Side-chain swaps in a minibinder against GreA

The target is the transcription elongation factor GreA from Bacillota.

Target sequence: MVRVTLSEASFNSLIKHLVKVEEEKKELIEKYFLEPSKERNEFEKLIEDYIKHIEQLVRNAKKTQNLDNRLPFVTIGSEVEVLDLSYQEVFKYRIVNPFQINIKEGDVSFLSPMGKSLLLKKVGDEIEVRAPGGVFFYKVKSIQLLQGEIE

Starting binder sequence: MSEEEELDREEFELRRGFQRLLQAAMVLELEAPEDVGNVADLTLEQLEEAIRRYREHFEELVREEPTPEYEEFFREFRRLEREARRLLRRRGR

The two are predicted to dock like this:
Amino acid sequence: MVRVTLSEASFNSLIKHLVKVEEEKKELIEKYFLEPSKERNEFEKLIEDYIKHIEQLVRNAKKTQNLDNRLPFVTIGSEVEVLDLSYQEVFKYRIVNPFQINIKEGDVSFLSPMGKSLLLKKVGDEIEVRAPGGVFFYKVKSIQLLQGEIE
Amino acid sequence: MSEEEELDREEFELRRGFQRLLQAAMVLELEAPEDVGNVADLTLEQLEEAIRRYREHFEELVREEPTPEYEEFFREFRRLEREARRLLRRRGR
């Protein structure tokens, strides 16, 4: 079993993130998914699976003094570089919670088609994003955890 | 490079430009008027029509929320519309 190495800063950020995600799950349901629906069930499955992956990462990771912020898979709060496979163009996105106050250019909600498709993907994964306007094909090139939540 | 090869390259660049605008619209969560599927599968005539319809639709959606981001977005749409019409004329339709 190969253990993932995380910087101490990334490890601590992920611990805080787990606590925050549980609180925000309730708020997201109340705001966007109050009524029982197929979409609510899909959201609950998505977020529960996400939490399990973060828990496993934290449980199994080795901490390092290295300042490398790379992550083994896409998380909320991470910056993701993708390659458009149809046209060989590189794009950079930050996956965000829709409650985030300071939304910036390049921020993508984890509830959007793009964000849902990227969440939990690994470097090298190829994805198809089916959105209401077209179909897009990407390859994940890099994943980094940004420290930007404190500012 | 032959004239036919040059036209093929220009059509590829046109499709790439429209793909980029559709991606931007998706990130901005703008509701699209239709689903064009894979841009590569559109004929040049279909591509010109789609670019025009999408621009008109998005302009209506954001009419009351002007931003510098939308200004650049629509400037690029109009550039692609002109390019699509130019290529259609060169192909004879």
């Amino acid at each position: 079993m190969v253990r993932v190495t995380l910087s101490e800063a990334s490890f601590n950020s992920l611990i805080k993130h787990l606590v925050k995600v549980e609180e925000e799950k309730k708020e997201l349901i109340e705001k966007y998914f109050l009524e029982p629906s197929k979409e609510r069930n899909e959201f609950e499955k998505l977020i529960e699976d996400y939490i399990k992956h973060i828990e496993q990462l934290v449980r199994n990771a080795k901490k390092t003094q290295n300042l490398d912020n790379r992550l083994p898979f896409v998380t909320i709060g991470s910056e993701v570089e993708v390659l458009d496979l149809s046209y060989q163009e590189v794009f950079k996105y930050r996956i965000v919670n829709p409650f985030q106050i300071n939304i910036k250019e390049g921020d993508v909600s984890f509830l959007s088609p793009m964000g849902k498709s990227l969440l939990l993907k690994k470097v090298g994964d190829e994805i198809e994003v089916r959105a209401p306007g077209g179909v897009f094909f990407y390859k994940v090139k890099s994943i980094q955890l940004l420290q930007g939540e404190i500012e | 490079m032959s004239e036919e090869e040059e036209l093929d390259r220009e059509e590829f660049e046109l499709r790439r430009g429209f793909q980029r605008l559709l991606q931007a619209a998706m990130v901005l969560e703008l509701e699209a008027p239709e689903d064009v599927g894979n841009v590569a599968d559109l004929t040049l005539e279909q591509l010109e029509e789609a670019i025009r319809r999408y621009r008109e639709h998005f302009e209506e959606l954001v009419r009351e929320e002007p931003t510098p981001e939308y200004e650049e977005f629509f400037r690029e749409f109009r550039r692609l519309e002109r390019e699509a019409r130019r290529l259609l004329r060169r192909r004879g339709r």

All structures and outcomes here are computed predictions, and none comes from an assay.

For the binder in complex with the target, Q19E is predicted to be a strongly affinity-reducing change. Q19, in the binder's first helix, rests against target Y87 and F136, whereas the mutant has no reliable binding pose. The new carboxylate may be repelled by nearby target D84. The starting sequence remains the working design.

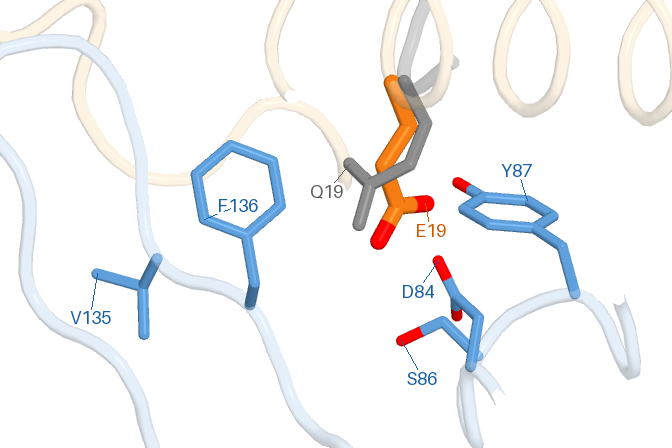
Q19E beside target D84, Y87 and F136, with the old side chain gray, the new one orange and target residues blue. In every panel, a dashed line is a polar contact in that particular model; the description keeps to bonds found in a majority of the models.

When Q19H is introduced, the modelled complex is tighter. Histidine keeps the contacts with target Y87 and F136 and adds a hydrogen bond to target D84, while binder A32 gains contact with target P132. A ring that can donate a hydrogen bond plausibly suits this mix of aromatic and acidic neighbours. The swap is kept.

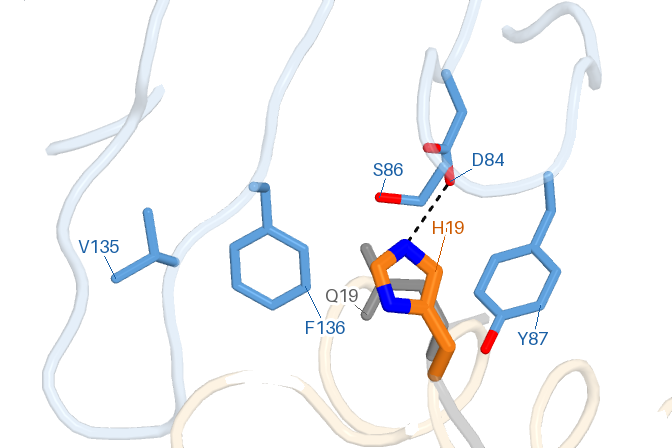
Q19H among target D84, S86, Y87 and F136.

Introduced into the working design, R16Y+H19P produces a large predicted loss in binding. Binder R16 had lain against target Y87 and formed a salt bridge with target E89, but the mutant cannot be placed with confidence. Tyrosine removes the charge, and proline removes the histidine ring and probably distorts the first helix, so either swap could be responsible.

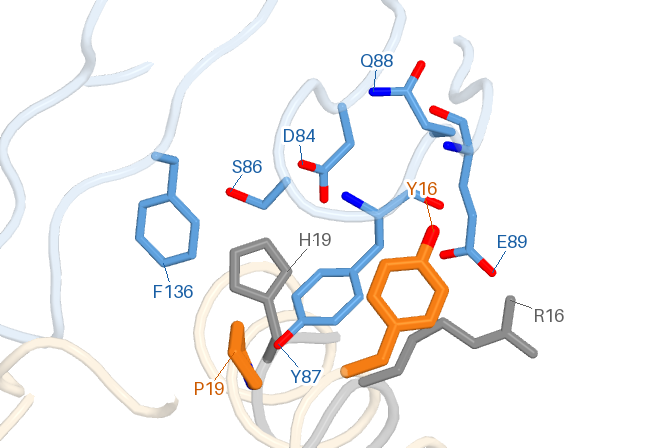
R16Y+H19P near target D84, Y87, E89 and F136.

The mutant F12Y+V36S is computed to stabilize binding. In the first helix, Y12 meets target Y87 as phenylalanine did. In the following loop, S36 gives up valine's faint contact with target G133, and elsewhere binder R20 settles against target E89. These small shifts do not clearly explain the gain or assign it to one swap. Both are carried forward.

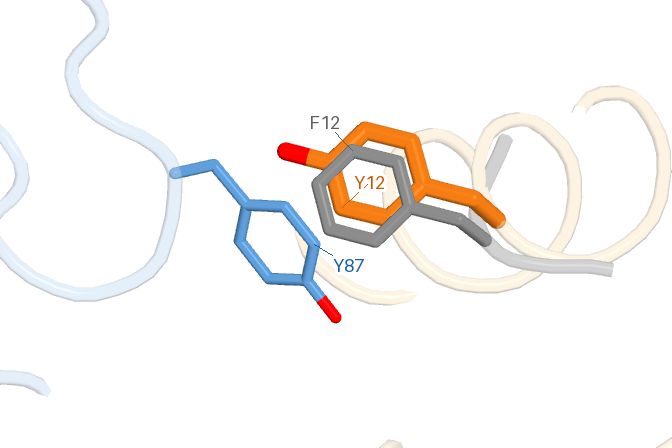
F12Y next to target Y87.

The L22I swap is predicted to reduce affinity. L22, in the first helix, leans on target F136. Isoleucine keeps that contact and reaches target G133, and binder E69 gains contact with target I103. The contacts therefore do not explain the loss, although a β-branched side chain may fit this helical site less well. Leucine stays.

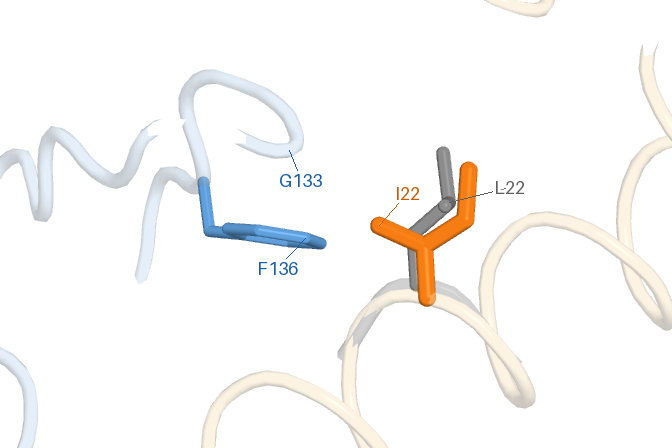
L22I with target G133 and F136.

With A40S+Y70R, the complex is expected to be much tighter. Binder loop position 40 only grazes target Y87 before and after, and position 70, in the third helix, has no lasting target contact. Backbone hydrogen bonds, however, form from binder S36 to target G133 and from binder G37 to target V135, the latter recovering a bond of the starting design. Binder R20 loses its packing against target E89 but retains their salt bridge. The benefit may be indirect, through the shape of the loop, and both swaps join the working design.

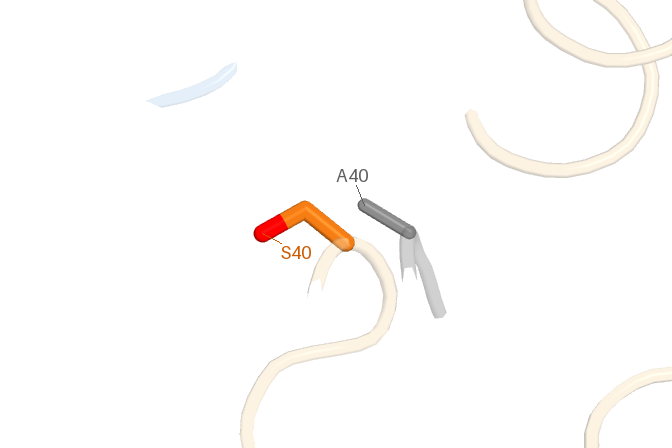
A40S, with no target residue close enough to be drawn.

R20T+E29Q produces a large loss in computed binding. Threonine in the first helix cannot maintain the salt bridge from R20 to target E89, while Q29, in the loop, still touches target S112. Both backbone bonds from the loop also disappear. The missing charge pair is a likely cause, though the swaps are not tested apart, and neither is kept.

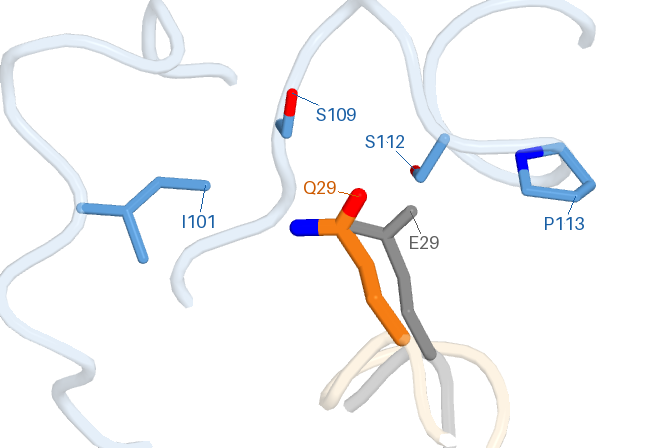
E29Q near target S109, S112 and P113.

For M26Q+E34R, the prediction is a strong destabilization of binding. M26, in the first helix, had nestled among target M114, V129, A131 and F136, whereas loop residue E34 only brushed target P132 and G133. No dependable pose emerges for the mutant. A polar amide probably suits that hydrophobic patch poorly, although the charge reversal may contribute.

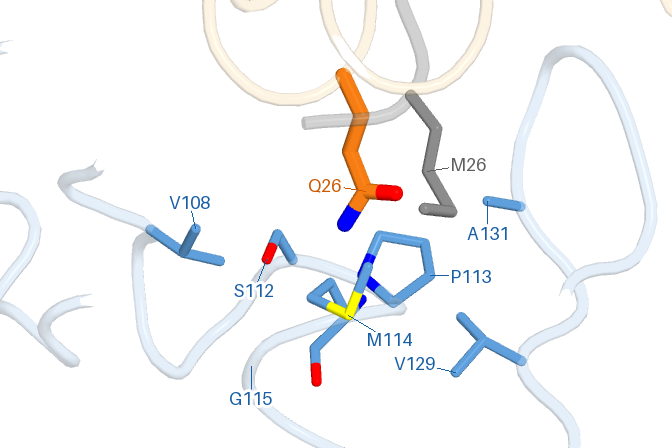
M26Q among target V108, M114, V129 and A131.

The L22A+D35E mutant is modelled as affinity-reducing. Alanine still touches target F136 but offers less nonpolar surface. Loop position 35, formerly at the margin, now makes a backbone hydrogen bond with target P132 and contacts target G133, to which binder Y54 also bonds. In exchange, the binder loses the A32 contact and the backbone bonds of S36 and G37. The new contacts apparently fail to compensate, and the pair is dropped.

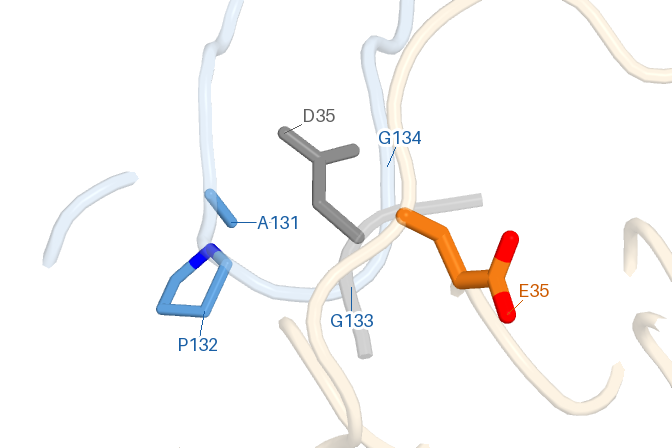
D35E beside target A131, P132, G133 and G134.

When Y12D+R16I is introduced, the predicted complex is far weaker. Binder D12 loses tyrosine's contact with target Y87, and binder I16 still meets that ring but cannot form the salt bridge to target E89. Both swaps also make the first helix more negative near an acidic part of the target, which may add to the cost.

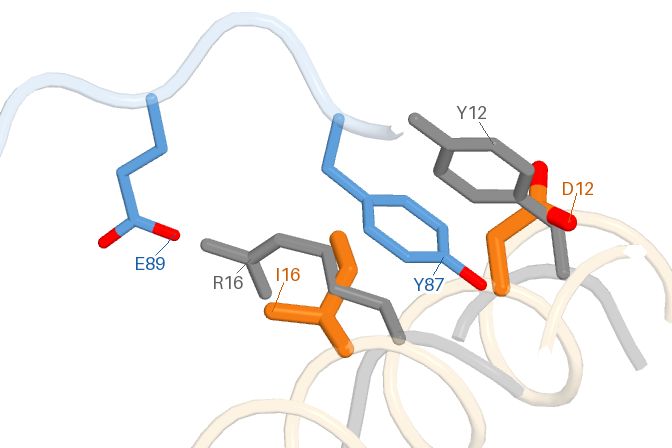
Y12D+R16I with target Y87 and E89.

Placed in the working design, N38G produces a predicted loss in binding. This loop asparagine only skims target V135 and F137, and glycine makes no persistent contact. The loop's backbone bonds to target G133 and V135 give way, while hydrogen bonds appear from binder S36 to target P132 and from binder R15 to target Y87. Glycine's flexibility may let the loop slip out of register, and asparagine is retained.

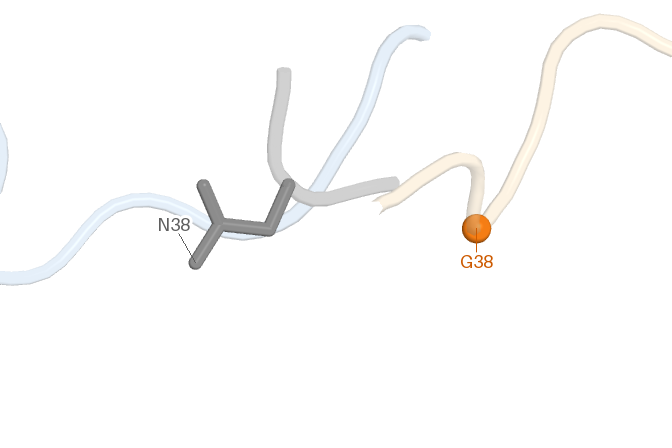
N38G, with no target residue near enough to show.

The computed verdict on V27I is roughly neutral for binding. V27, late in the first helix, contacts target Y93. Isoleucine also reaches target V108 and M114, but binder Q23 stops packing against target Y138. The gains and the loss may cancel, and the working design keeps valine.

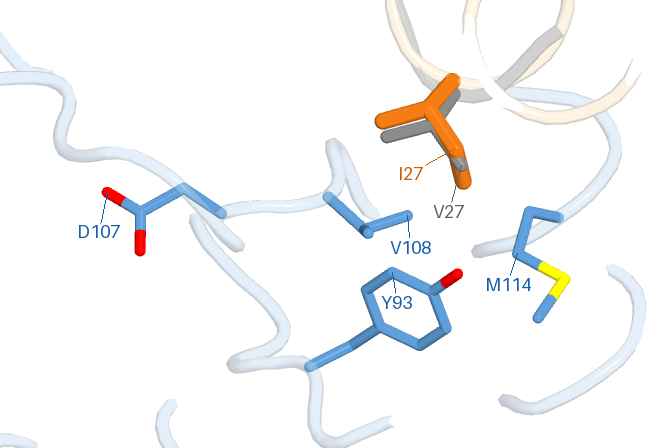
V27I near target Y93, V108 and M114.

M26L+E29T is predicted to reduce affinity sharply. Binder L26 keeps contact with target M114, A131 and F136 but trades target V129 for P113, and binder T29 scarcely reaches target S112. Methionine's long, unbranched chain may fit this patch better than leucine does, but the diminished loop contact could matter too.

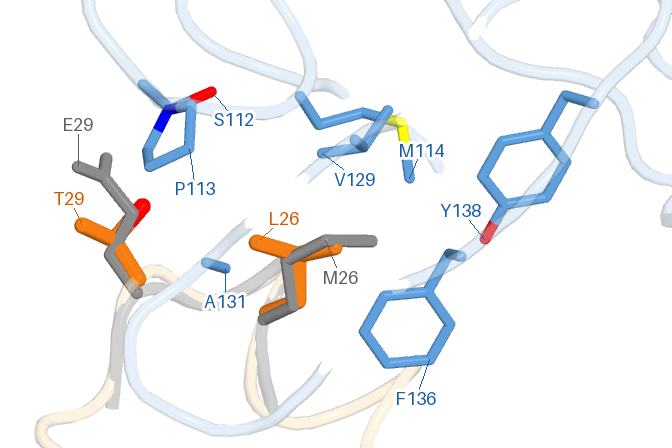
M26L+E29T with target S112, P113, M114, V129 and F136.

Once Y12L+E29N is introduced, the modelled complex is much weaker. Binder L12 no longer holds against target Y87, and although binder N29 still meets target S112, the loop's backbone bonds to target G133 and V135 are lost. As with aspartate, the result suggests that position 12 needs an aromatic ring to reach its partner, though the second swap clouds the inference.

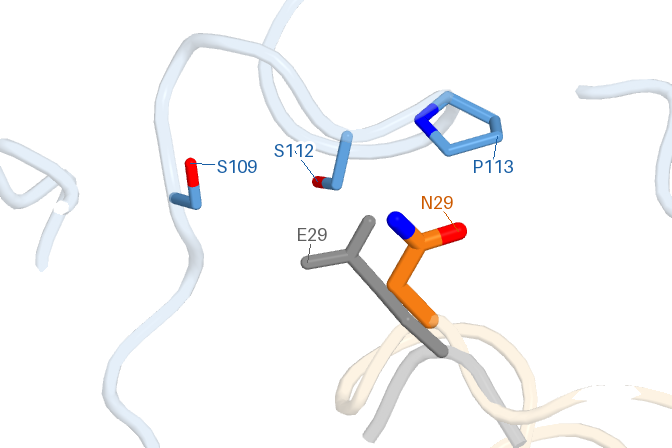
E29N beside target S109, S112 and P113.

Added to the working design, R20L+E29F produces a large loss in expected binding. Binder R20 had paired with target E89 and binder E29 had rested on target S112, but the mutant finds no trustworthy pose. Hydrophobic side chains are probably poor matches for these polar partners, and neither swap is kept.

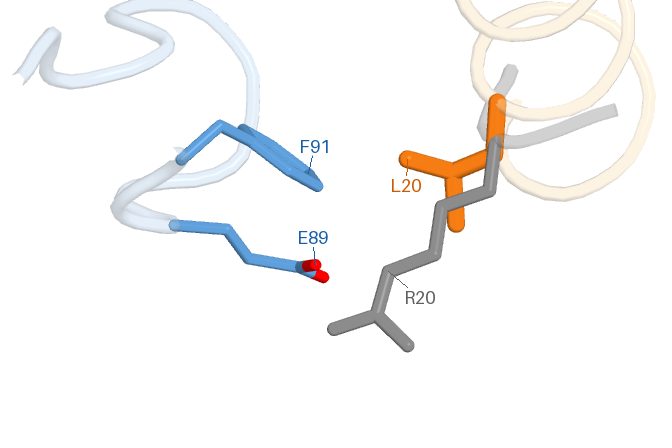
R20L near target E89 and F91.

The best design overall carries F12Y+Q19H+V36S+A40S+Y70R. Its interface is confidently modelled, and it is predicted to bind far better than the starting design.

Final binder sequence: MSEEEELDREEYELRRGFHRLLQAAMVLELEAPEDSGNVSDLTLEQLEEAIRRYREHFEELVREEPTPEREEFFREFRRLEREARRLLRRRGR

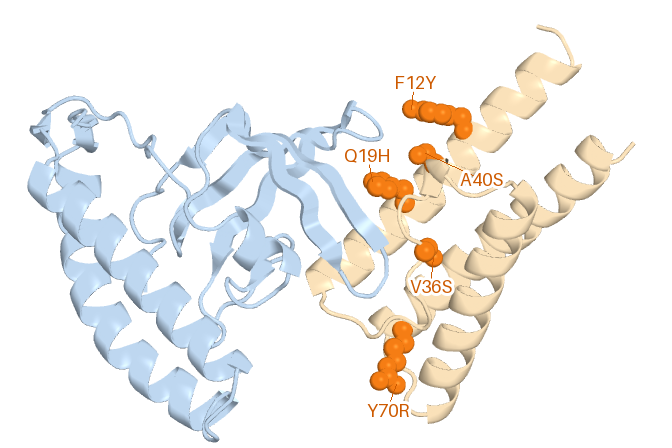
The whole final complex, with the target pale blue, the binder pale orange and side chains that differ from the start as orange spheres.

The predictions favor a binder whose first helix matches two kinds of target surface. Facing target D84, Y87 and E89, they favor an aromatic residue at binder position 12, histidine at 19 and arginines at 16 and 20. Facing the more hydrophobic surface, they favor binder L22 against target F136, binder M26 among target M114, V129, A131 and F136, and valine or isoleucine at 27 against target Y93. Binder Q23, never varied, supplies hydrogen bonds to target Y93 and Y138. The preferences at 19, 22 and 27 rest on single swaps, whereas those at 12, 16, 20 and 26 are inferred from pairs.

Beyond the helix, the predictions favor retaining binder E29 and N38 and a loop whose backbone pairs with target G133 and V135, since every mutant that stays docked but sheds both bonds is predicted to bind more weakly. They argue against glutamate at binder position 19, isoleucine at 22 and glycine at 38. Less directly, they also argue against proline within the helix, removal of the arginines facing target E89, and replacement of M26 with a polar or branched side chain.